# Side-chain changes in a nanobody designed against the Doc toxin

A surface that mixes greasy and charged groups poses a double problem: a binder must cover the nonpolar side chains without stripping water from polar ones and leaving them unpaired. The site studied here, on the Doc (death on curing) toxin from Alphaproteobacteria, was such a surface, with methionines, leucines and prolines interspersed among arginines.

Target sequence: MNKYSYRIRPQADADLDNHAQVIAGDNLEVALRLYDRAQETYEMLCEMPHMGVLHNSPKPELVAVRYLPIKDFLRYLVFYRITDRTIDIIRVLHSRMDRDGWL

Starting nanobody: EVQLVESGGGLVQPGGSLTLSCAASGFDLRGLYVAWYRQAPGKKRELVAGINPDDITDYMDSVKGRFTISRDNAKNSVYLQMNSLRAEDTAVYYCATLVQVPVGGRYDDFAYLWGQGTLVTVSS

Residues were numbered sequentially along each chain, not by an antibody scheme. All structures and outcomes were computed, and none was checked by experiment. Each candidate was made from, and compared with, the best design so far, called the reference.

In the starting model, binder Tyr33, Leu47, Ile56 and Asp58 covered target Met44, Met48, His50 and Met51. The binder's CDR3 loop met a second patch, comprising target Tyr67, Pro69, Leu74, Arg75, Leu77 and Ser95.

## 1. Tyr33Pro + Phe110Ile

Tyr33Pro + Phe110Ile was predicted to bind worse than the starting design, which remained the reference. Binder Tyr33 in CDR1 had rested on target Met51, and Phe110 in CDR3 on target Tyr67, Pro69 and Leu77. The candidate could not be placed reliably. Losing two aromatic rings probably reduced nonpolar coverage, but the effects of the two changes were not separable.

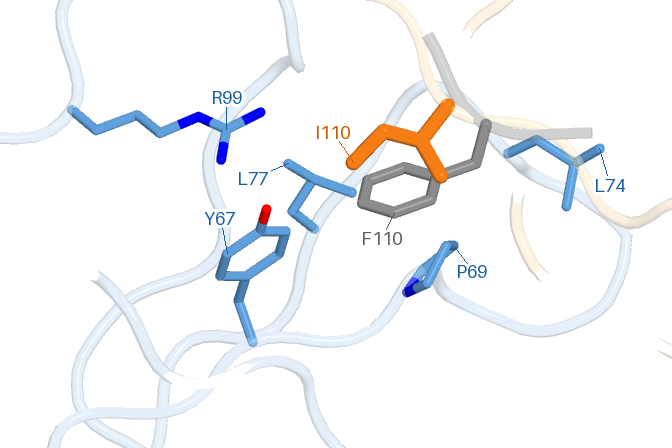
Phe110Ile is shown with the old side chain in gray, the new one in orange, and target Tyr67, Pro69, Leu74, Leu77 and Arg99 in blue. Throughout, dashed lines are the polar contacts of just the one model drawn; the text goes by what most predictions agree on, which may be fewer bonds.

## 2. Ile56Asn + Tyr107Lys

Ile56Asn + Tyr107Lys ranked about level with the reference and was not kept. In CDR2, asparagine lay against target His50 as isoleucine had, while neither residue at binder position 107 made a persistent contact. Binder Asp109 lost its packing against target Arg75, with no evident net cost.

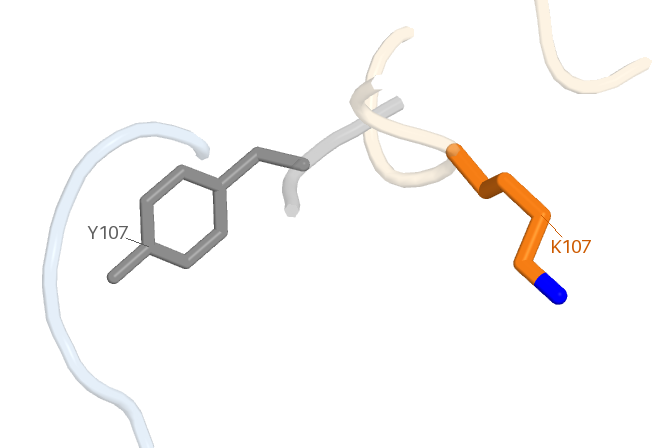
Tyr107Lys is shown with the old binder overlaid on the new pose and no target residue near enough to draw.

## 3. Asp58Tyr

Asp58Tyr was predicted to diminish binding and was discarded. The CDR2 aspartate had touched target Met48 and formed a hydrogen bond to the backbone of target His50. No dependable pose emerged with tyrosine, whose bulky ring may have been unable to reproduce that close polar contact.

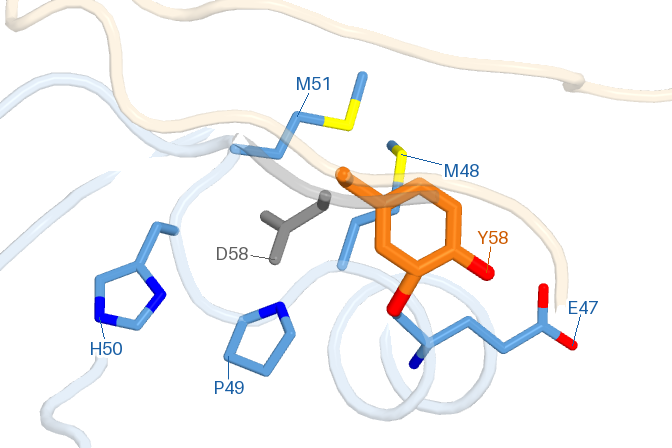
Asp58Tyr is shown beside target Glu47, Met48, Pro49, His50 and Met51.

## 4. Asn52Asp

With Asn52Asp, predicted affinity increased greatly, and the candidate became the reference. The CDR2 asparagine had only grazed target His50 and Arg66. Aspartate settled against His50 and formed a salt bridge with Arg66, while binder Asp58 gained contact with target Pro49. Because asparagine and aspartate are nearly identical in size, the gain most likely came from placing a negative charge beside the arginine.

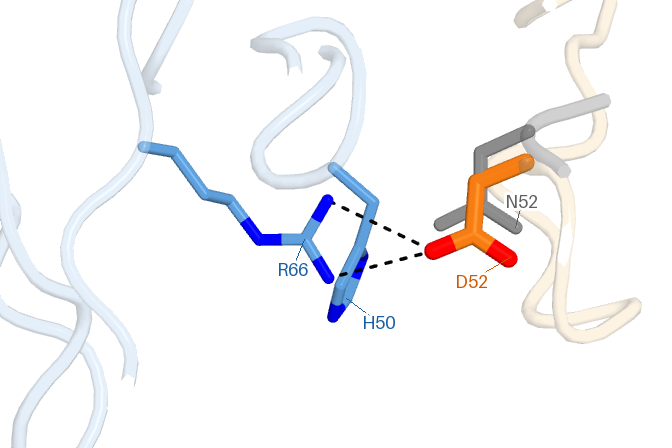
Asn52Asp is shown with target His50 and Arg66.

## 5. Tyr33Trp + Asp109Asn

Tyr33Trp + Asp109Asn ranked far worse and was dropped. In the reference, binder Tyr33 lay against target His50 and Met51, while Asp109 in CDR3 formed a salt bridge with target Arg75 and a hydrogen bond with target Ser95. The candidate yielded no trustworthy pose. Crowding by the larger ring, loss of the charge, or both could have been responsible.

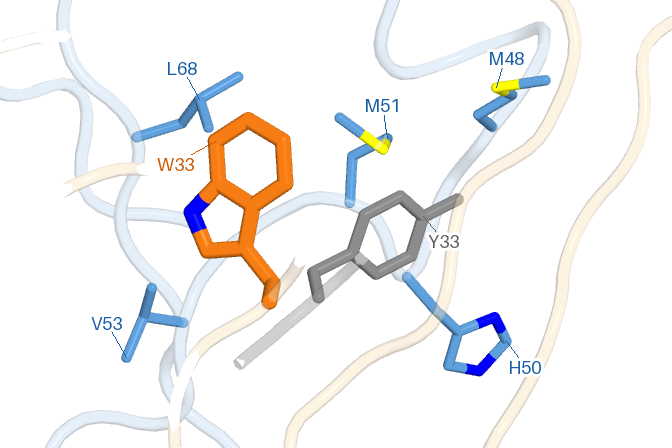
Tyr33Trp is shown among target Met48, His50, Met51, Val53 and Leu68.

## 6. Asp52Ser + Asp109Tyr

The candidate carrying Asp52Ser + Asp109Tyr was predicted to bind more weakly, so the reference stood. Binder Ser52 lost the salt bridge to target Arg66 and scarcely reached His50. Binder Tyr109 lay against target Arg75 with a hydrogen bond in place of the salt bridge, and the bond to Ser95 disappeared. A new contact between binder Tyr112 and target Met51 apparently did not offset these combined losses.

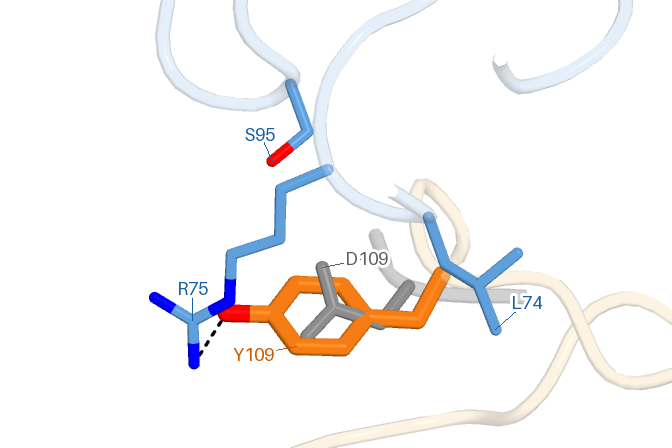
Asp109Tyr is shown with target Leu74, Arg75 and Ser95.

## 7. Asp109Gln

Asp109Gln left predicted affinity essentially unchanged and was not adopted. Glutamine offered only a hydrogen bond to target Arg75, giving up the aspartate's packing, salt bridge and bond to target Ser95. This suggested that a neutral polar partner could suffice for Arg75.

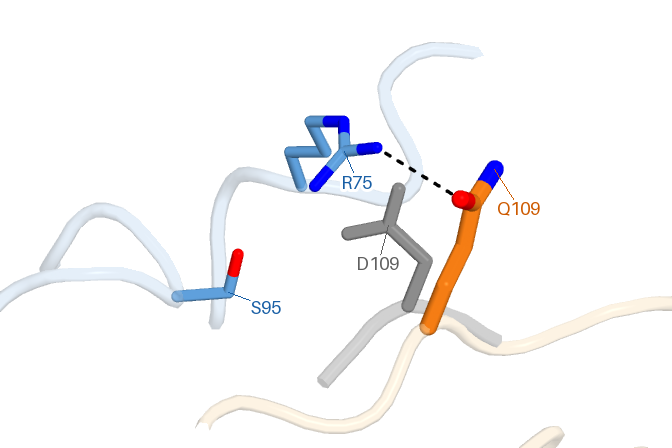
Asp109Gln is shown with target Arg75 and Ser95.

## 8. Ile56Asn + Asp109Glu

Ile56Asn + Asp109Glu was predicted to boost binding, and both changes entered the reference. Binder Asn56 preserved the contact with target His50. Binder Glu109 kept the salt bridge to target Arg75, though not the packing or the bond to Ser95. The longer acid may have reached the arginine more comfortably, but neither change was tested alone, and the contacts did not clearly explain the gain.

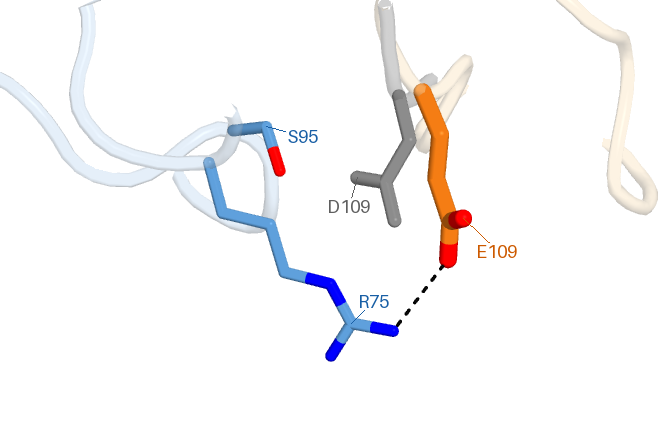
Asp109Glu is shown beside target Arg75 and Ser95.

## 9. Gln100Arg

Gln100Arg ranked about the same as the reference and was set aside. Both side chains at this CDR3 position formed a hydrogen bond with target Tyr67, so the extra length and positive charge appeared to add little.

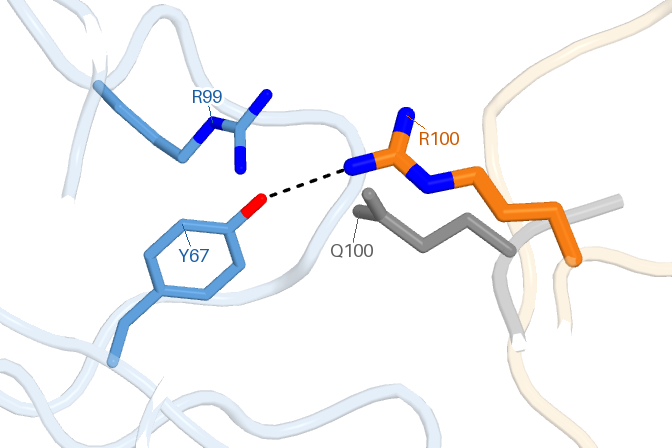
Gln100Arg is shown with target Tyr67 and Arg99.

## 10. Thr57Asn

Thr57Asn made no appreciable difference to predicted binding, and threonine was retained. This CDR2 residue had only brushed target His50, and asparagine made no lasting contact, consistent with a peripheral position.

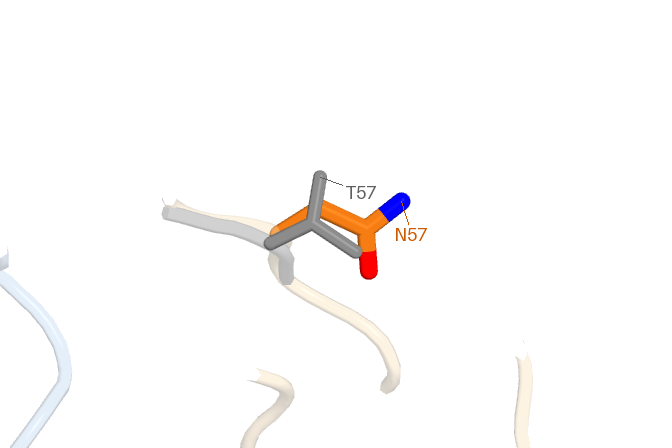
Thr57Asn is shown with no target residue close enough to draw.

## 11. Gln100Trp

With Gln100Trp, predicted affinity decreased, and the reference was kept. Tryptophan exchanged the hydrogen bond to target Tyr67 for packing against target Tyr67, Leu77, Ser95 and Arg99. Binder Asp108 also gained a backbone hydrogen bond with target Ser95, plus packing and a salt bridge with target Arg96. More contact thus did not mean a better design. The hydrogen bond shared by glutamine and arginine may have mattered more, or the indole may have strained the loop.

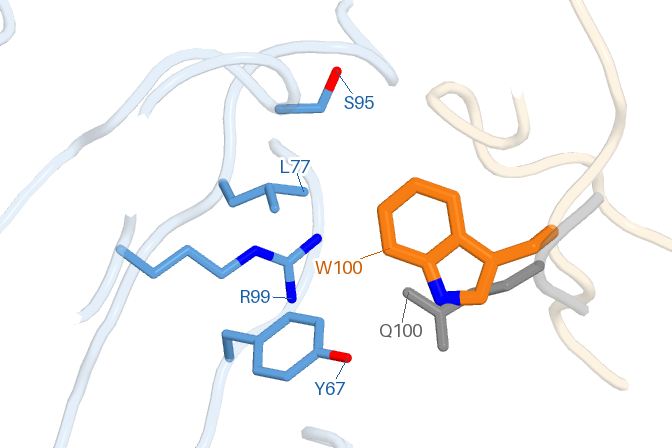
Gln100Trp is shown among target Tyr67, Leu77, Ser95 and Arg99.

## 12. Arg106Gly

The Arg106Gly candidate was predicted to bind more tightly and became the reference. The CDR3 arginine had formed a salt bridge with target Asp98, whereas glycine made no stable contact, so the contacts did not account for the result. Possibly glycine let the loop relax, or removing a positive charge helped near an arginine-rich surface.

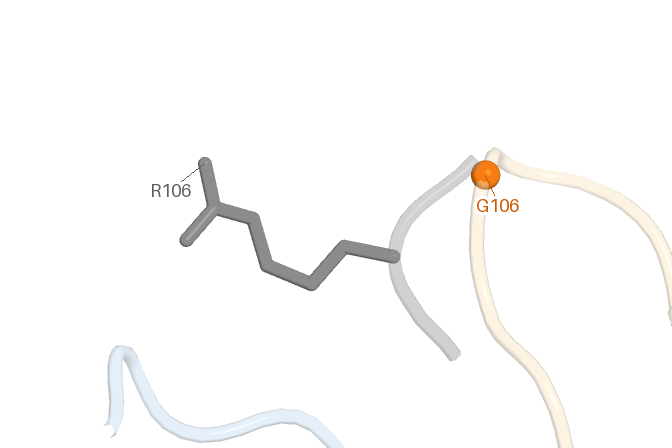
Arg106Gly is shown with the old binder overlaid on the new pose and no target residue near enough to draw.

## 13. Leu29Ile

Leu29Ile ranked on a par with the reference and was not carried forward. Neither isomer at this CDR1 position engaged the target consistently, which probably explained the lack of effect.

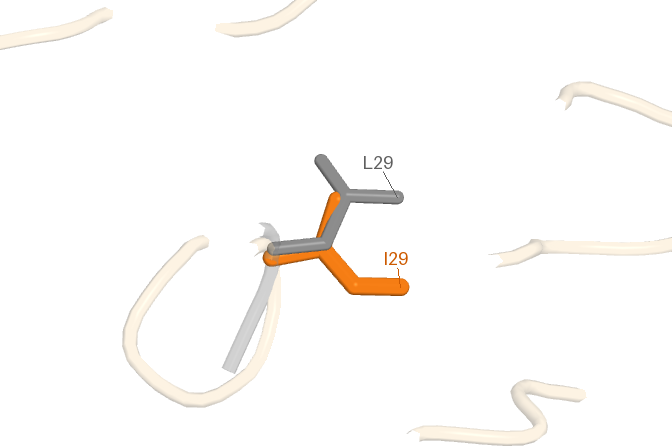
Leu29Ile is shown with no target residue close enough to draw.

## 14. Leu29Ile + Val101Ile

Predicted affinity held roughly steady with Leu29Ile + Val101Ile, and the reference again stood. Binder positions 29 in CDR1 and 101 in CDR3 lacked persistent target contacts both before and after these conservative changes.

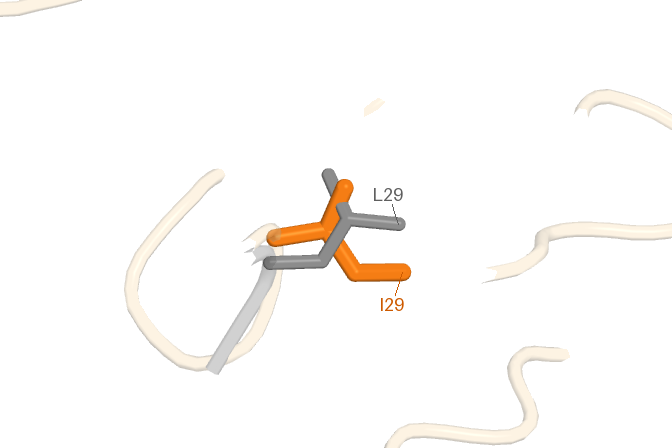
Leu29Ile is shown in this candidate, with no target residue within drawing range.

## 15. Asp52Ser

Asp52Ser alone was predicted to bind worse and was rejected. Serine made no salt bridge with target Arg66 and only a glancing contact with target His50. This change could therefore have accounted for the decline in candidate 6, although the reference there was different.

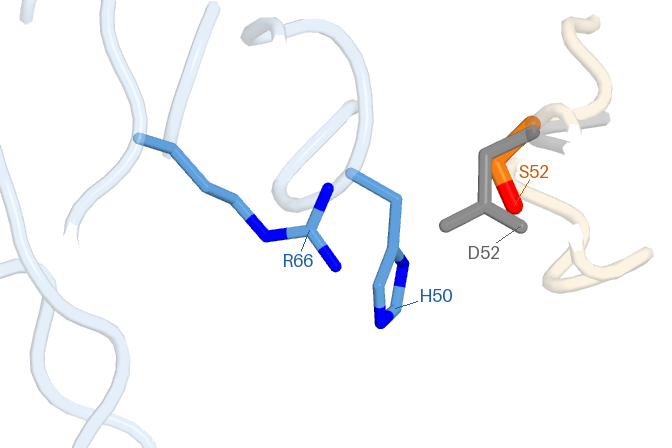
Asp52Ser is shown with target His50 and Arg66.

## 16. Asp52Gln

Asp52Gln was predicted to diminish binding sharply, so aspartate stayed. Glutamine touched target His50 and hydrogen-bonded to its backbone, but the salt bridge to Arg66 was gone. Binder Phe110 gained contact with target Leu68, while binder Leu47 and Asp58 lost target Met44 and Pro49, respectively. The longer, neutral side chain seemed to have shifted how the nanobody sat.

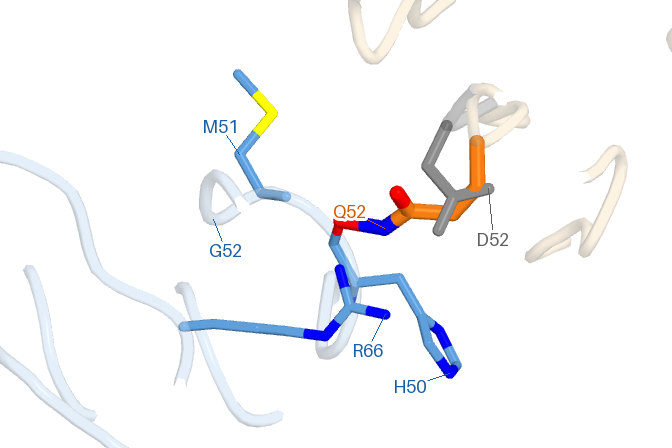
Asp52Gln is shown beside target His50, Met51, Gly52 and Arg66.

## 17. Tyr33Leu + Phe110Ile

Tyr33Leu + Phe110Ile ranked worse and was not kept. Binder Leu33 touched target Met51 and Gly52 but no longer His50, and binder Ile110 retained target Tyr67 and Leu77 but lost Val53 and Pro69. Binder Asp52 stopped packing against target His50, and binder Asp58 traded target Pro49 for Met51. Binder Asp61 gained a backbone hydrogen bond with target Glu47, which also brought like charges together. As in candidate 1, the aromatic pair appeared to fit better than smaller replacements, without either position being isolated.

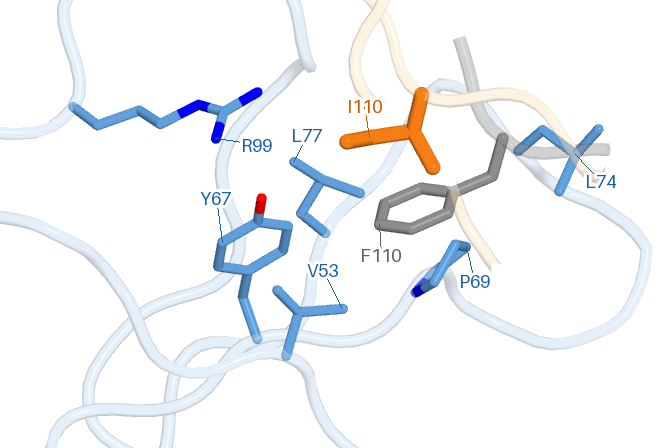
Phe110Ile is shown among target Val53, Tyr67, Pro69, Leu74, Leu77 and Arg99.

## 18. Asp52Thr

With Asp52Thr, predicted affinity decreased steeply, and the reference was retained. Aspartate had engaged target His50 and Arg66, whereas the threonine candidate could not be positioned with confidence. Loss of the charge probably contributed, and branching near the backbone may have made threonine harder to accommodate than serine.

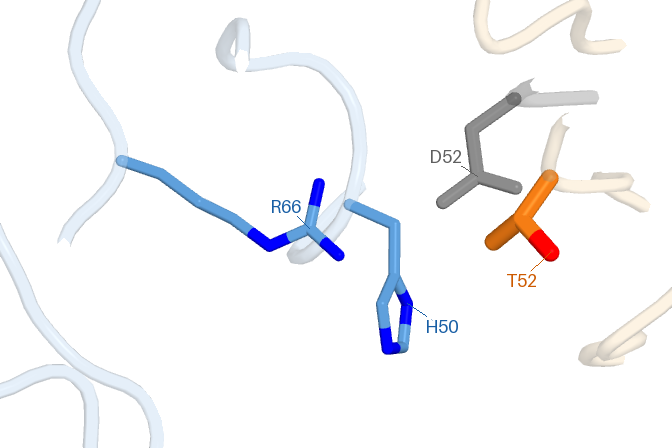
Asp52Thr is shown with target His50 and Arg66.

## The final design

Candidate 12 was the best overall. It carried Asn52Asp + Ile56Asn + Arg106Gly + Asp109Glu, ranked far better than the start, and had a confidently predicted interface.

Final sequence: EVQLVESGGGLVQPGGSLTLSCAASGFDLRGLYVAWYRQAPGKKRELVAGIDPDDNTDYMDSVKGRFTISRDNAKNSVYLQMNSLRAEDTAVYYCATLVQVPVGGGYDEFAYLWGQGTLVTVSS

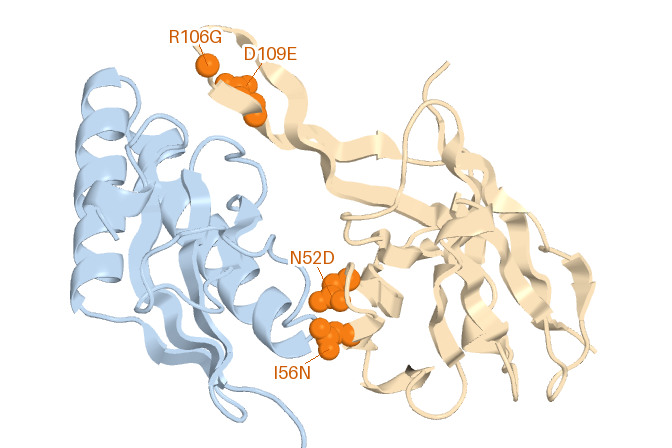
The whole final complex is shown with the target in pale blue, the binder in pale orange, and the side chains that differ from the start as orange spheres.

## What the predictions favored

The clearest preference was for aspartate at binder position 52, a short acid that paired with target Arg66 while lying against His50. Around it, binder Tyr33, Asn56 and Asp58 also contacted His50, with Asp58 hydrogen-bonding to its backbone and side chain. Framework Leu47, which was never varied, covered target Met44 and Met48.

In CDR3, the favored design placed Phe110 against target Val53, Tyr67, Pro69 and Leu77, with Leu98 on target Pro69 and Tyr107 on target Arg96. The predictions favored a hydrogen-bonding side chain at binder position 100 for target Tyr67, and glycine over arginine at 106. At 109, an acid or glutamine served as a partner for target Arg75, with glutamate in the best design.

The predictions argued against neutral residues at binder position 52, bulky aromatics at 58 or 100, and replacing the rings at 33 and 110 together with smaller side chains. The conservative changes at positions 29, 57 and 101, which made little or no contact, offered no predicted benefit.